Mutations in a minibinder against SirA

The starting design was a 94-residue minibinder modelled against a mostly helical patch of SirA, a sporulation inhibitor of replication protein from Bacillaceae.

Target sequence: MRHYYVYLIEEEFASHYFGKEAKIFDLIRHYQWTSVYDGSYNVLERQVQYISRDIPSRQIHELLTGYLSLRKGYRQVGHLHRIVLSGEIGQATLMIKERYIEIDAQGSFEAETIFFEILRKLDPCFLAMDFQSQRFGWLNPISERKFV

Starting design: MTMRPTLSRFVAAVLEDEPDRRTAIRFLGDRGEEVELELSPEANAALVARVRADPELRALARRVAAGDPEAARALGRRLWILVDEVEEEQRRRR

Modelled complex:
């Protein structure tokens, strides 16, 4: 079972933290795992808001539907997008929230990779984070830092 | 509510050559959100020194002292980025 939070990071911070993504990961994990009743919740929320952008929901829904509408095993119900791979060897569901995209996946890794490959076409600054397995990475790994 | 006192005191420390040992710097983000940058007193002192030593950042601090809200947002962004470097340097010196 894999659970991803995908945030869209502000371009300047994405550029600055290239190679230092653990700092963004740690902040957002702290925020996501902090109780709304904790005194630090509002501080963390504003810090995450500061380094990230709103999710362009309409554009993402259109992009996903455009690439996936004819794919066998794909379904959209409202704001939920689901892929089931042939032979049920893997599946992933994607839900768009205001500040992040949530993806649940199980079985073959290919299931969520289909979503990642589409999202990376829209913007280079999507950062996917799996807090449980402590893995994270840019959906578009092209580094602009090496040309500076 | 405006989060002016903490950034103003940081700027005063930069321009007036005073130490600042607060554990937080508060400023307004680009969309008006109140942002709190947490740091150790040692990191804060090092951050003051770093800003003072950089002519561009010192000029930005002078604009903040003059009440320029765009400068305040720009300085906040630079401090957010710099604190990581300063804290890493402090850990290496131990």
């Amino acid at each position: 079972m894999r659970h991803y939070y995908v945030y869209l990071i502000e371009e300047e911070f994405a550029s600055h933290y290239f190679g230092k993504e653990a700092k963004i990961f740690d902040l957002i994990r702290h925020y996501q795992w902090t109780s709304v009743y904790d005194g630090s919740y509002n501080v963390l929320e504003r810090q995450v808001q500061y380094i990230s952008r709103d999710i362009p929901s309409r554009q993402i829904h259109e992009l996903l539907t455009g690439y996936l509408s004819l794919r066998k095993g794909y379904r959209q119900v409202g704001h939920l997008h689901r892929i089931v791979l042939s032979g049920e060897i893997g599946q992933a569901t994607l839900m768009i929230k205001e500040r992040y995209i949530e993806i649940d996946a199980q079985g073959s890794f290919e299931a969520e990779t289909i979503f990642f490959e589409i999202l990376r076409k829209l913007d280079p600054c999507f950062l996917a984070m799996d807090f449980q397995s402590q893995r994270f990475g840019w959906l578009n790994p092209i580094s602009e830092r090496k040309f500076v | 509510m405006t989060m002016r006192p903490t950034l103003s005191r940081f700027v005063a420390a930069v321009l007036e050559d005073e130490p600042d040992r607060r554990t937080a710097i508060r400023f307004l983000g680009d969309r008006g959100e109140e942002v709190e940058l947490e740091l150790s007193p040692e990191a804060n002192a090092a951050l003051v020194a770093r800003v003072r030593a950089d002519p561009e950042l010192r000029a930005l601090a002078r604009r903040v002292a003059a009440g320029d809200p765009e400068a305040a947002r720009a300085l906040g962004r630079r401090l957010w980025i710099l604190v990581d470097e300063v804290e890493e340097e402090q850990r290496r010196r131990r």

Binder F27 on strand 1, with E33 and V35 on strand 2, gathered around target Y50, while binder E36 lay against target V43 and made a backbone hydrogen bond with target Q47. From a binder loop, R31 formed a salt bridge with target E10. Binder helix 4 set R77, W80, I81 and D84 against a surface that included target E12, F13, H16 and Y17.

All structures were computed, and each effect on binding was judged from a prediction of the interface rather than measured. Every step mutated the parent, meaning the best binder design up to that point.

1. With R31D, E36S and L37F, predicted affinity fell sharply. The variant could not be placed reliably on SirA. In the parent, R31 had paired with target E10 and hydrogen-bonded to the backbone of target Q49 and S52. A short, negative aspartate would probably lose those bonds and repel E10, although the two strand mutations may also have contributed.

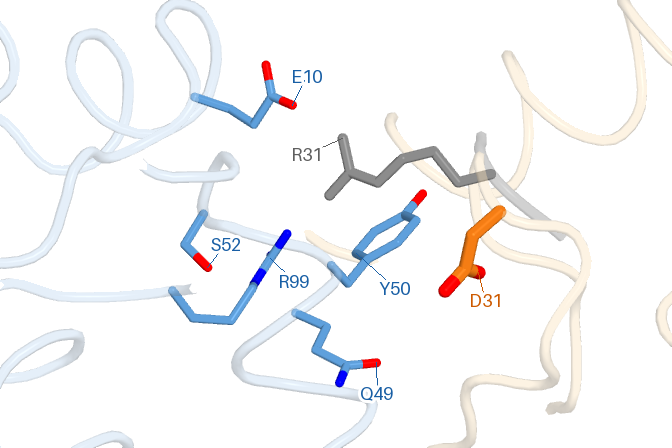
Binder R31D near target E10, Q49 and S52, with the old side chain gray, the new one orange and target residues blue. Here and below, any dashes link polar atoms that lie close in one sampled model; the description keeps to bonds found in a majority of the models.

2. E33I and I81F raised predicted affinity, and this design became the parent. On strand 2, E33 had touched only target Y50, whereas I33 also reached target R46 and Q49, plausibly suiting the nonpolar parts of their side chains. On helix 4, F81 met target E12, F13 and H16 as isoleucine had, perhaps fitting the neighbouring rings better. Either mutation could have supplied the gain.

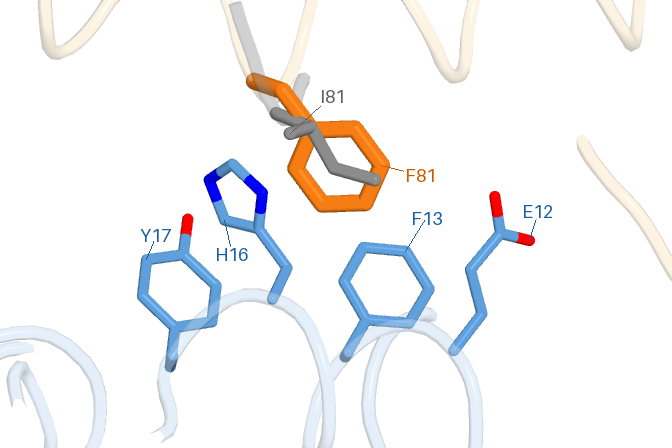
Binder I81F beside target E12, F13, H16 and Y17.

3. The variant carrying I33Y, W80M and F81T was expected to be a much weaker binder. No dependable binding arrangement emerged. The parent's W80 had nestled among target F13, L27, Q47, Y50 and I51 and hydrogen-bonded to target Y17. Methionine lacks both the broad ring and its hydrogen-bond donor, a likely cost, though packing at binder positions 33 and 81 may have suffered too.

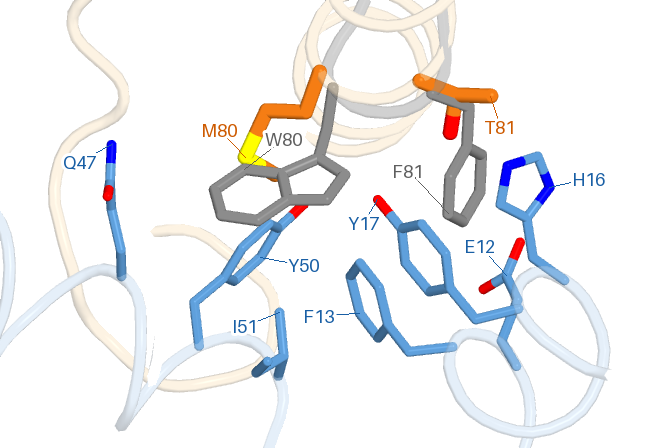
Binder W80M and F81T laid onto the parent's pose, near target F13, Y17 and Y50.

4. F27L, E34R and F81V lowered predicted affinity greatly, leaving the binder's placement uncertain. Two binder rings were removed: F27 had rested on target Y50, and F81 on target E12, F13 and H16. Smaller side chains may have covered these surfaces poorly, while E34R put a positive charge where the parent had grazed target R46.

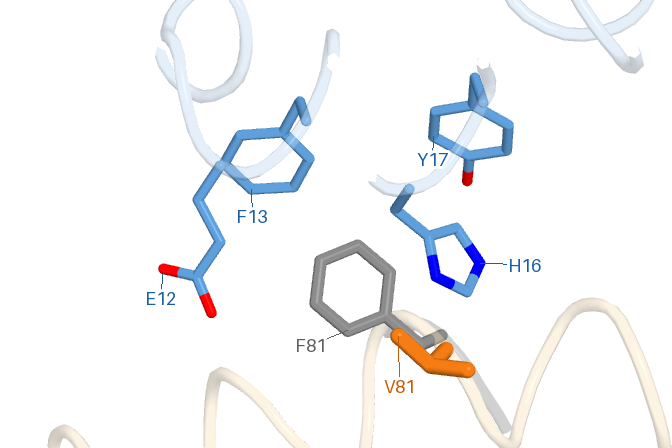
Binder F81V laid onto the parent's pose, beside target F13 and H16.

5. After V35F, A74E and F81A, a far weaker binder was predicted, with no convincing docked position. Alanine offered little to replace the ring against target F13 and H16, and a bulky F35 may have crowded target Y50, where valine had fitted. Binder A74 had made no lasting contact with SirA.

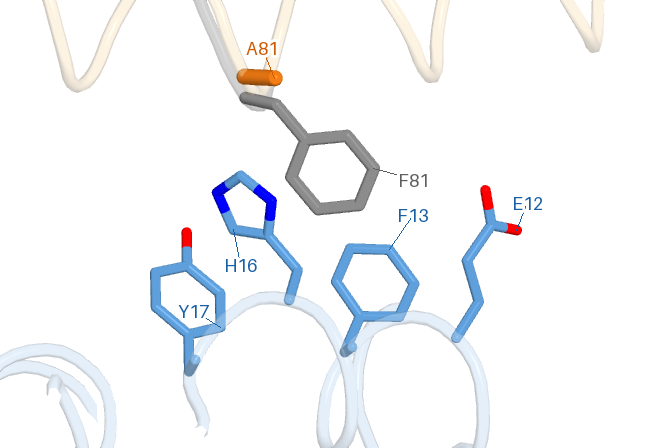
Binder F81A superimposed on the parent's pose, near target E12, F13 and H16.

6. T2S, R4E and E38Q gave a design expected to be a stronger binder, and all three were carried forward. The contacts did not explain the gain. Binder loop positions 2 and 4 had no persistent contact with SirA before or after, and position 38 on strand 2 only brushed target V43 in either form.

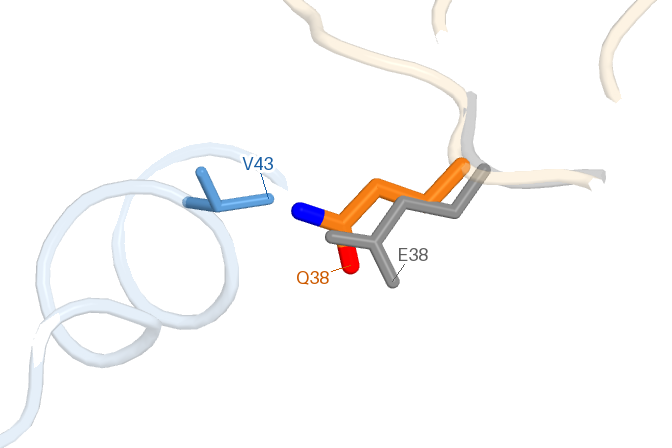
Binder E38Q next to target V43.

7. R31G, V35A and D84F brought a steep fall in predicted affinity. The complex was too uncertain to yield new contacts. Glycine removed the side chain that had paired with target E10, and alanine left less to rest on target Y50. Phenylalanine could not reproduce the hydrogen bond between binder D84 and target Y17. Any of these losses might have mattered.

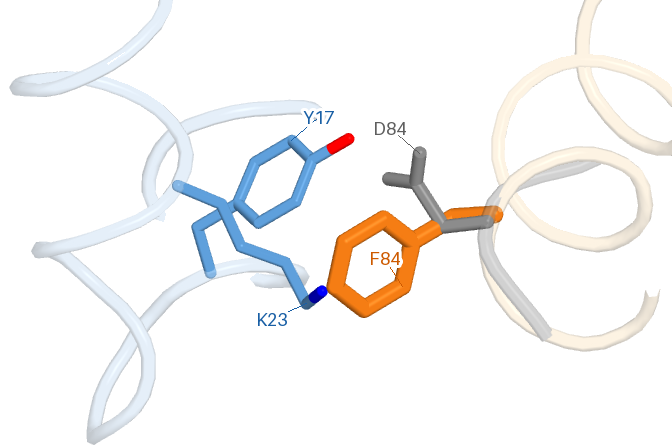
Binder D84F laid onto the parent's pose, near target Y17 and K23.

8. With R31L, R77H and F81Y, the design was expected to bind far more weakly, and its position on SirA was unresolved. The parent's R31 and R77 had formed salt bridges with target E10 and E12, respectively. Neither leucine nor a mostly neutral histidine was likely to replace that attraction. The effect of adding a hydroxyl to the ring beside target F13 and H16 could not be separated out.

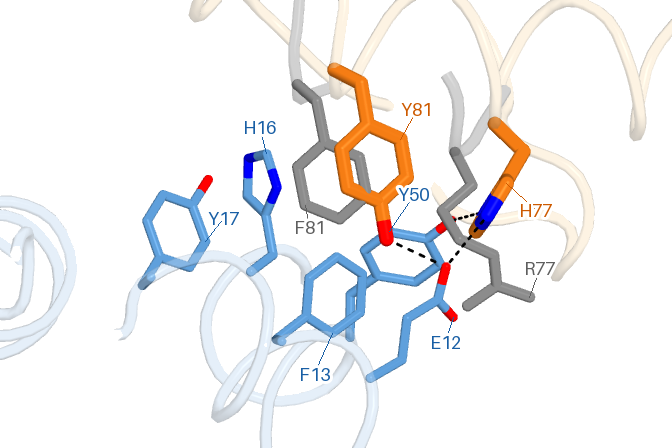
Binder F81Y and R77H with target E12, F13, H16 and Y50.

9. N44Y, E70A and V83L were introduced, and predicted affinity rose, making this the new parent. Neither position 44 on binder helix 2 nor positions 70 and 83 on helix 4 touched SirA consistently, before or after. Elsewhere, binder Q38 settled against target V43. A small adjustment within the binder was one possible cause, but the contacts gave no direct explanation.

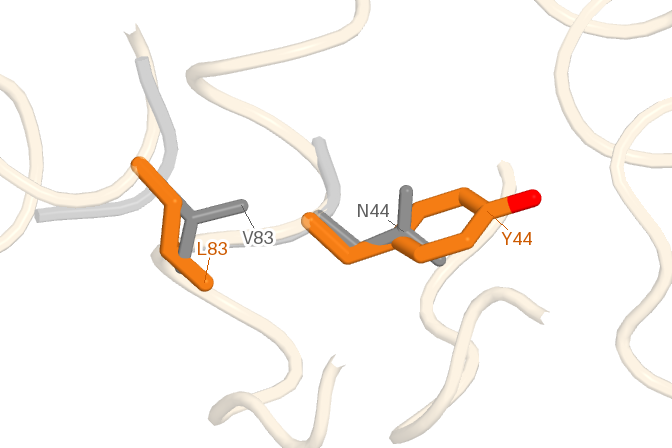
Binder N44Y and V83L, with no target residue close enough to be drawn.

10. The combination of R31A, V35L and F81Y was expected to make a much weaker binder. No trustworthy complex was obtained. Alanine could not reproduce the salt bridge from binder R31 to target E10, or its hydrogen bonds to the backbone of target Q49, Y50 and S52. The larger L35 and Y81 may also have fitted less well against the target's aromatic residues.

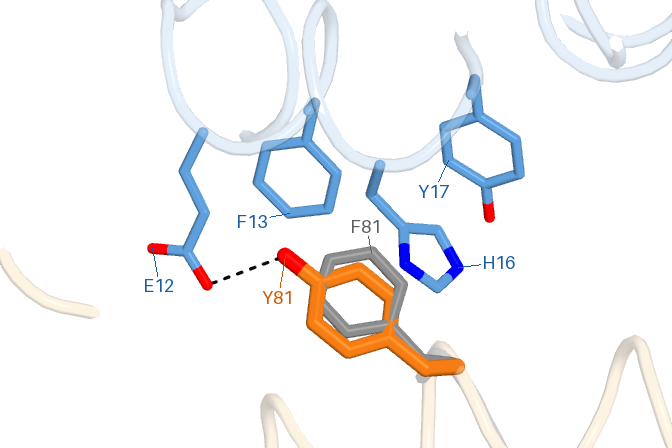
Binder F81Y near target E12, F13, H16 and Y17.

11. R31M and F81S cut predicted affinity heavily, and the binding geometry was left in doubt. Methionine kept much of arginine's length but lacked the charge that had suited target E10. Serine put a small polar group where a ring had covered target F13 and H16. Either loss, or both, could have accounted for the fall.

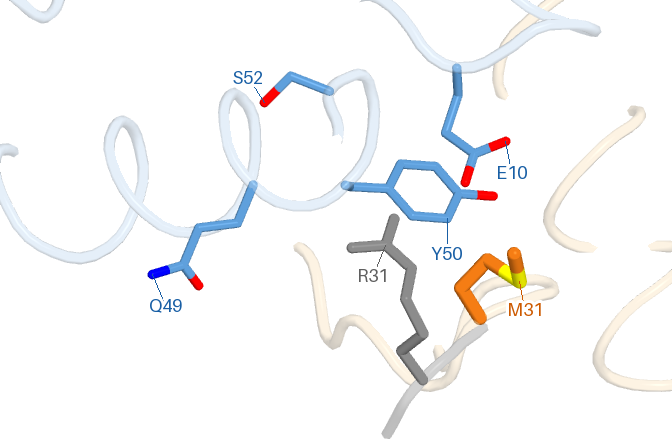
Binder R31M laid onto the parent's pose, near target E10, Q49, Y50 and S52.

12. With I33E, V35S and F81Y, predicted affinity dropped a long way. Binder E33 and S35 still touched target Y50, but position 33 lost target R46 and Q49, and binder W80 lost target L27. Binder Y81 stayed against target F13 and H16 and gained a hydrogen bond to target E12, while binder E36 gained a salt bridge with target R46. The new polar bonds apparently did not make up for poorer nonpolar packing.

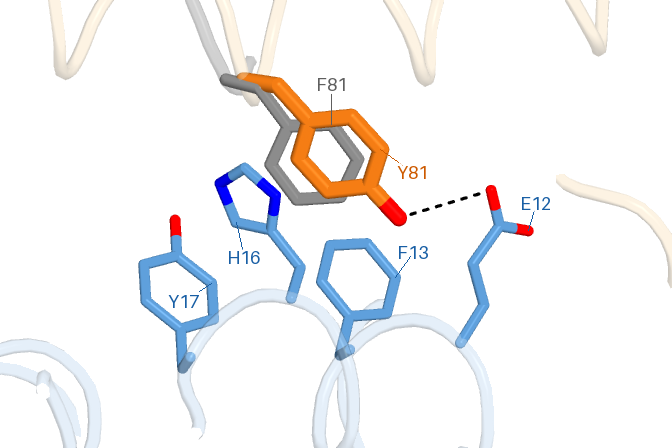
Binder F81Y alongside target E12, F13 and H16.

13. D30S, E36Q and Q38Y produced what was expected to be a weaker binder. The contacts were essentially unchanged and did not show why. Binder S30 still skimmed target Y50, binder Q36 and Y38 both lay against target V43, and the backbone hydrogen bond with target Q47 survived.

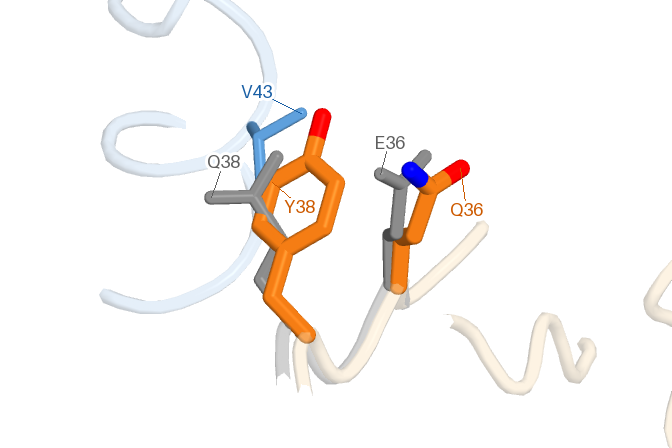
Binder E36Q and Q38Y beside target V43.

14. Following E34Y, P41K and D84R, predicted affinity fell substantially, and the binder shifted on SirA. Its R84 still leaned on target Y17 but lacked aspartate's hydrogen bond, and a positive charge near target K23 may have added to the cost. Binder position 34 continued to graze target R46, and position 41 still had no stable contact. D84R was thus the likeliest cause, though it was not tested alone.

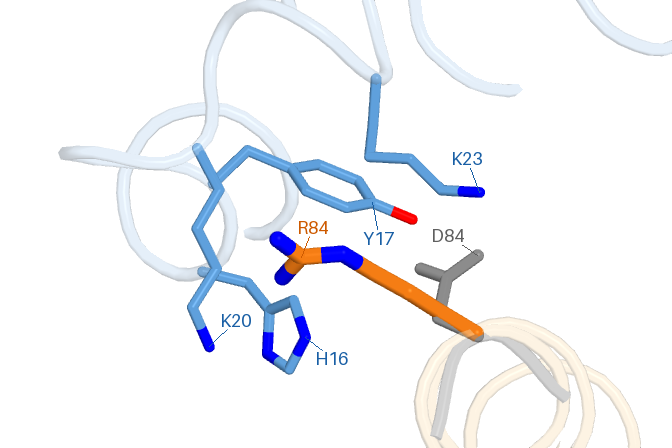
Binder D84R among target H16, Y17, K20 and K23.

15. The design with F27I, E34D and L37V was predicted to be a far weaker binder. Binder I27 still met target Y50, and V37 remained marginal to target Q47. Binder D34 gained a backbone hydrogen bond with target R46, and V35 reached target Q47. However, binder I33 lost target Y50, and binder E36 and Q38 both lost target V43, suggesting that strand 2 had settled less favorably.

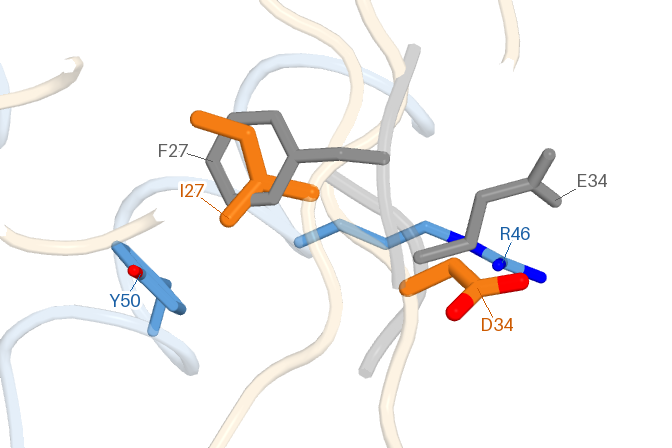
Binder F27I and E34D with target R46 and Y50.

The best design overall came from step 9 and was expected to be a much stronger binder than the start. It carried E33I and I81F from step 2, T2S, R4E and E38Q from step 6, and N44Y, E70A and V83L from step 9.

Final design: MSMEPTLSRFVAAVLEDEPDRRTAIRFLGDRGIEVELQLSPEAYAALVARVRADPELRALARRVAAGDPAAARALGRRLWFLLDEVEEEQRRRR

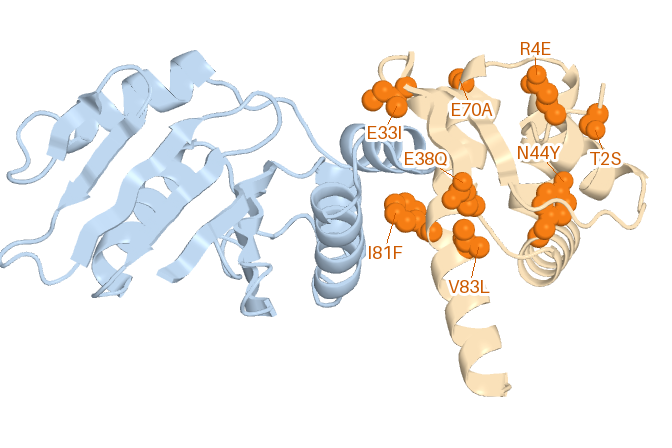
The final complex, with SirA pale blue, the binder pale orange and side chains that differ from the start as orange spheres.

Against SirA, the predictions favored two nonpolar patches edged with polar bonds. On the binder's strands, aromatic F27 and branched I33 and V35 surrounded target Y50, with E36 and Q38 against target V43. On helix 4, the large ring of W80 spanned target F13, L27, Y50 and I51 and hydrogen-bonded to target Y17, while F81 covered target F13 and H16. Around them, the favored binder kept positive R31 and R77 for target E10 and E12, and D84 as a hydrogen-bond acceptor for target Y17.

The predictions disfavored variants that replaced binder R31, W80 or D84, shrank F27 or F81, or made positions 33 and 35 polar. Every variant with tyrosine at binder position 81 also lost predicted affinity. Because mutations always came in groups, these preferences remained inferences from combinations.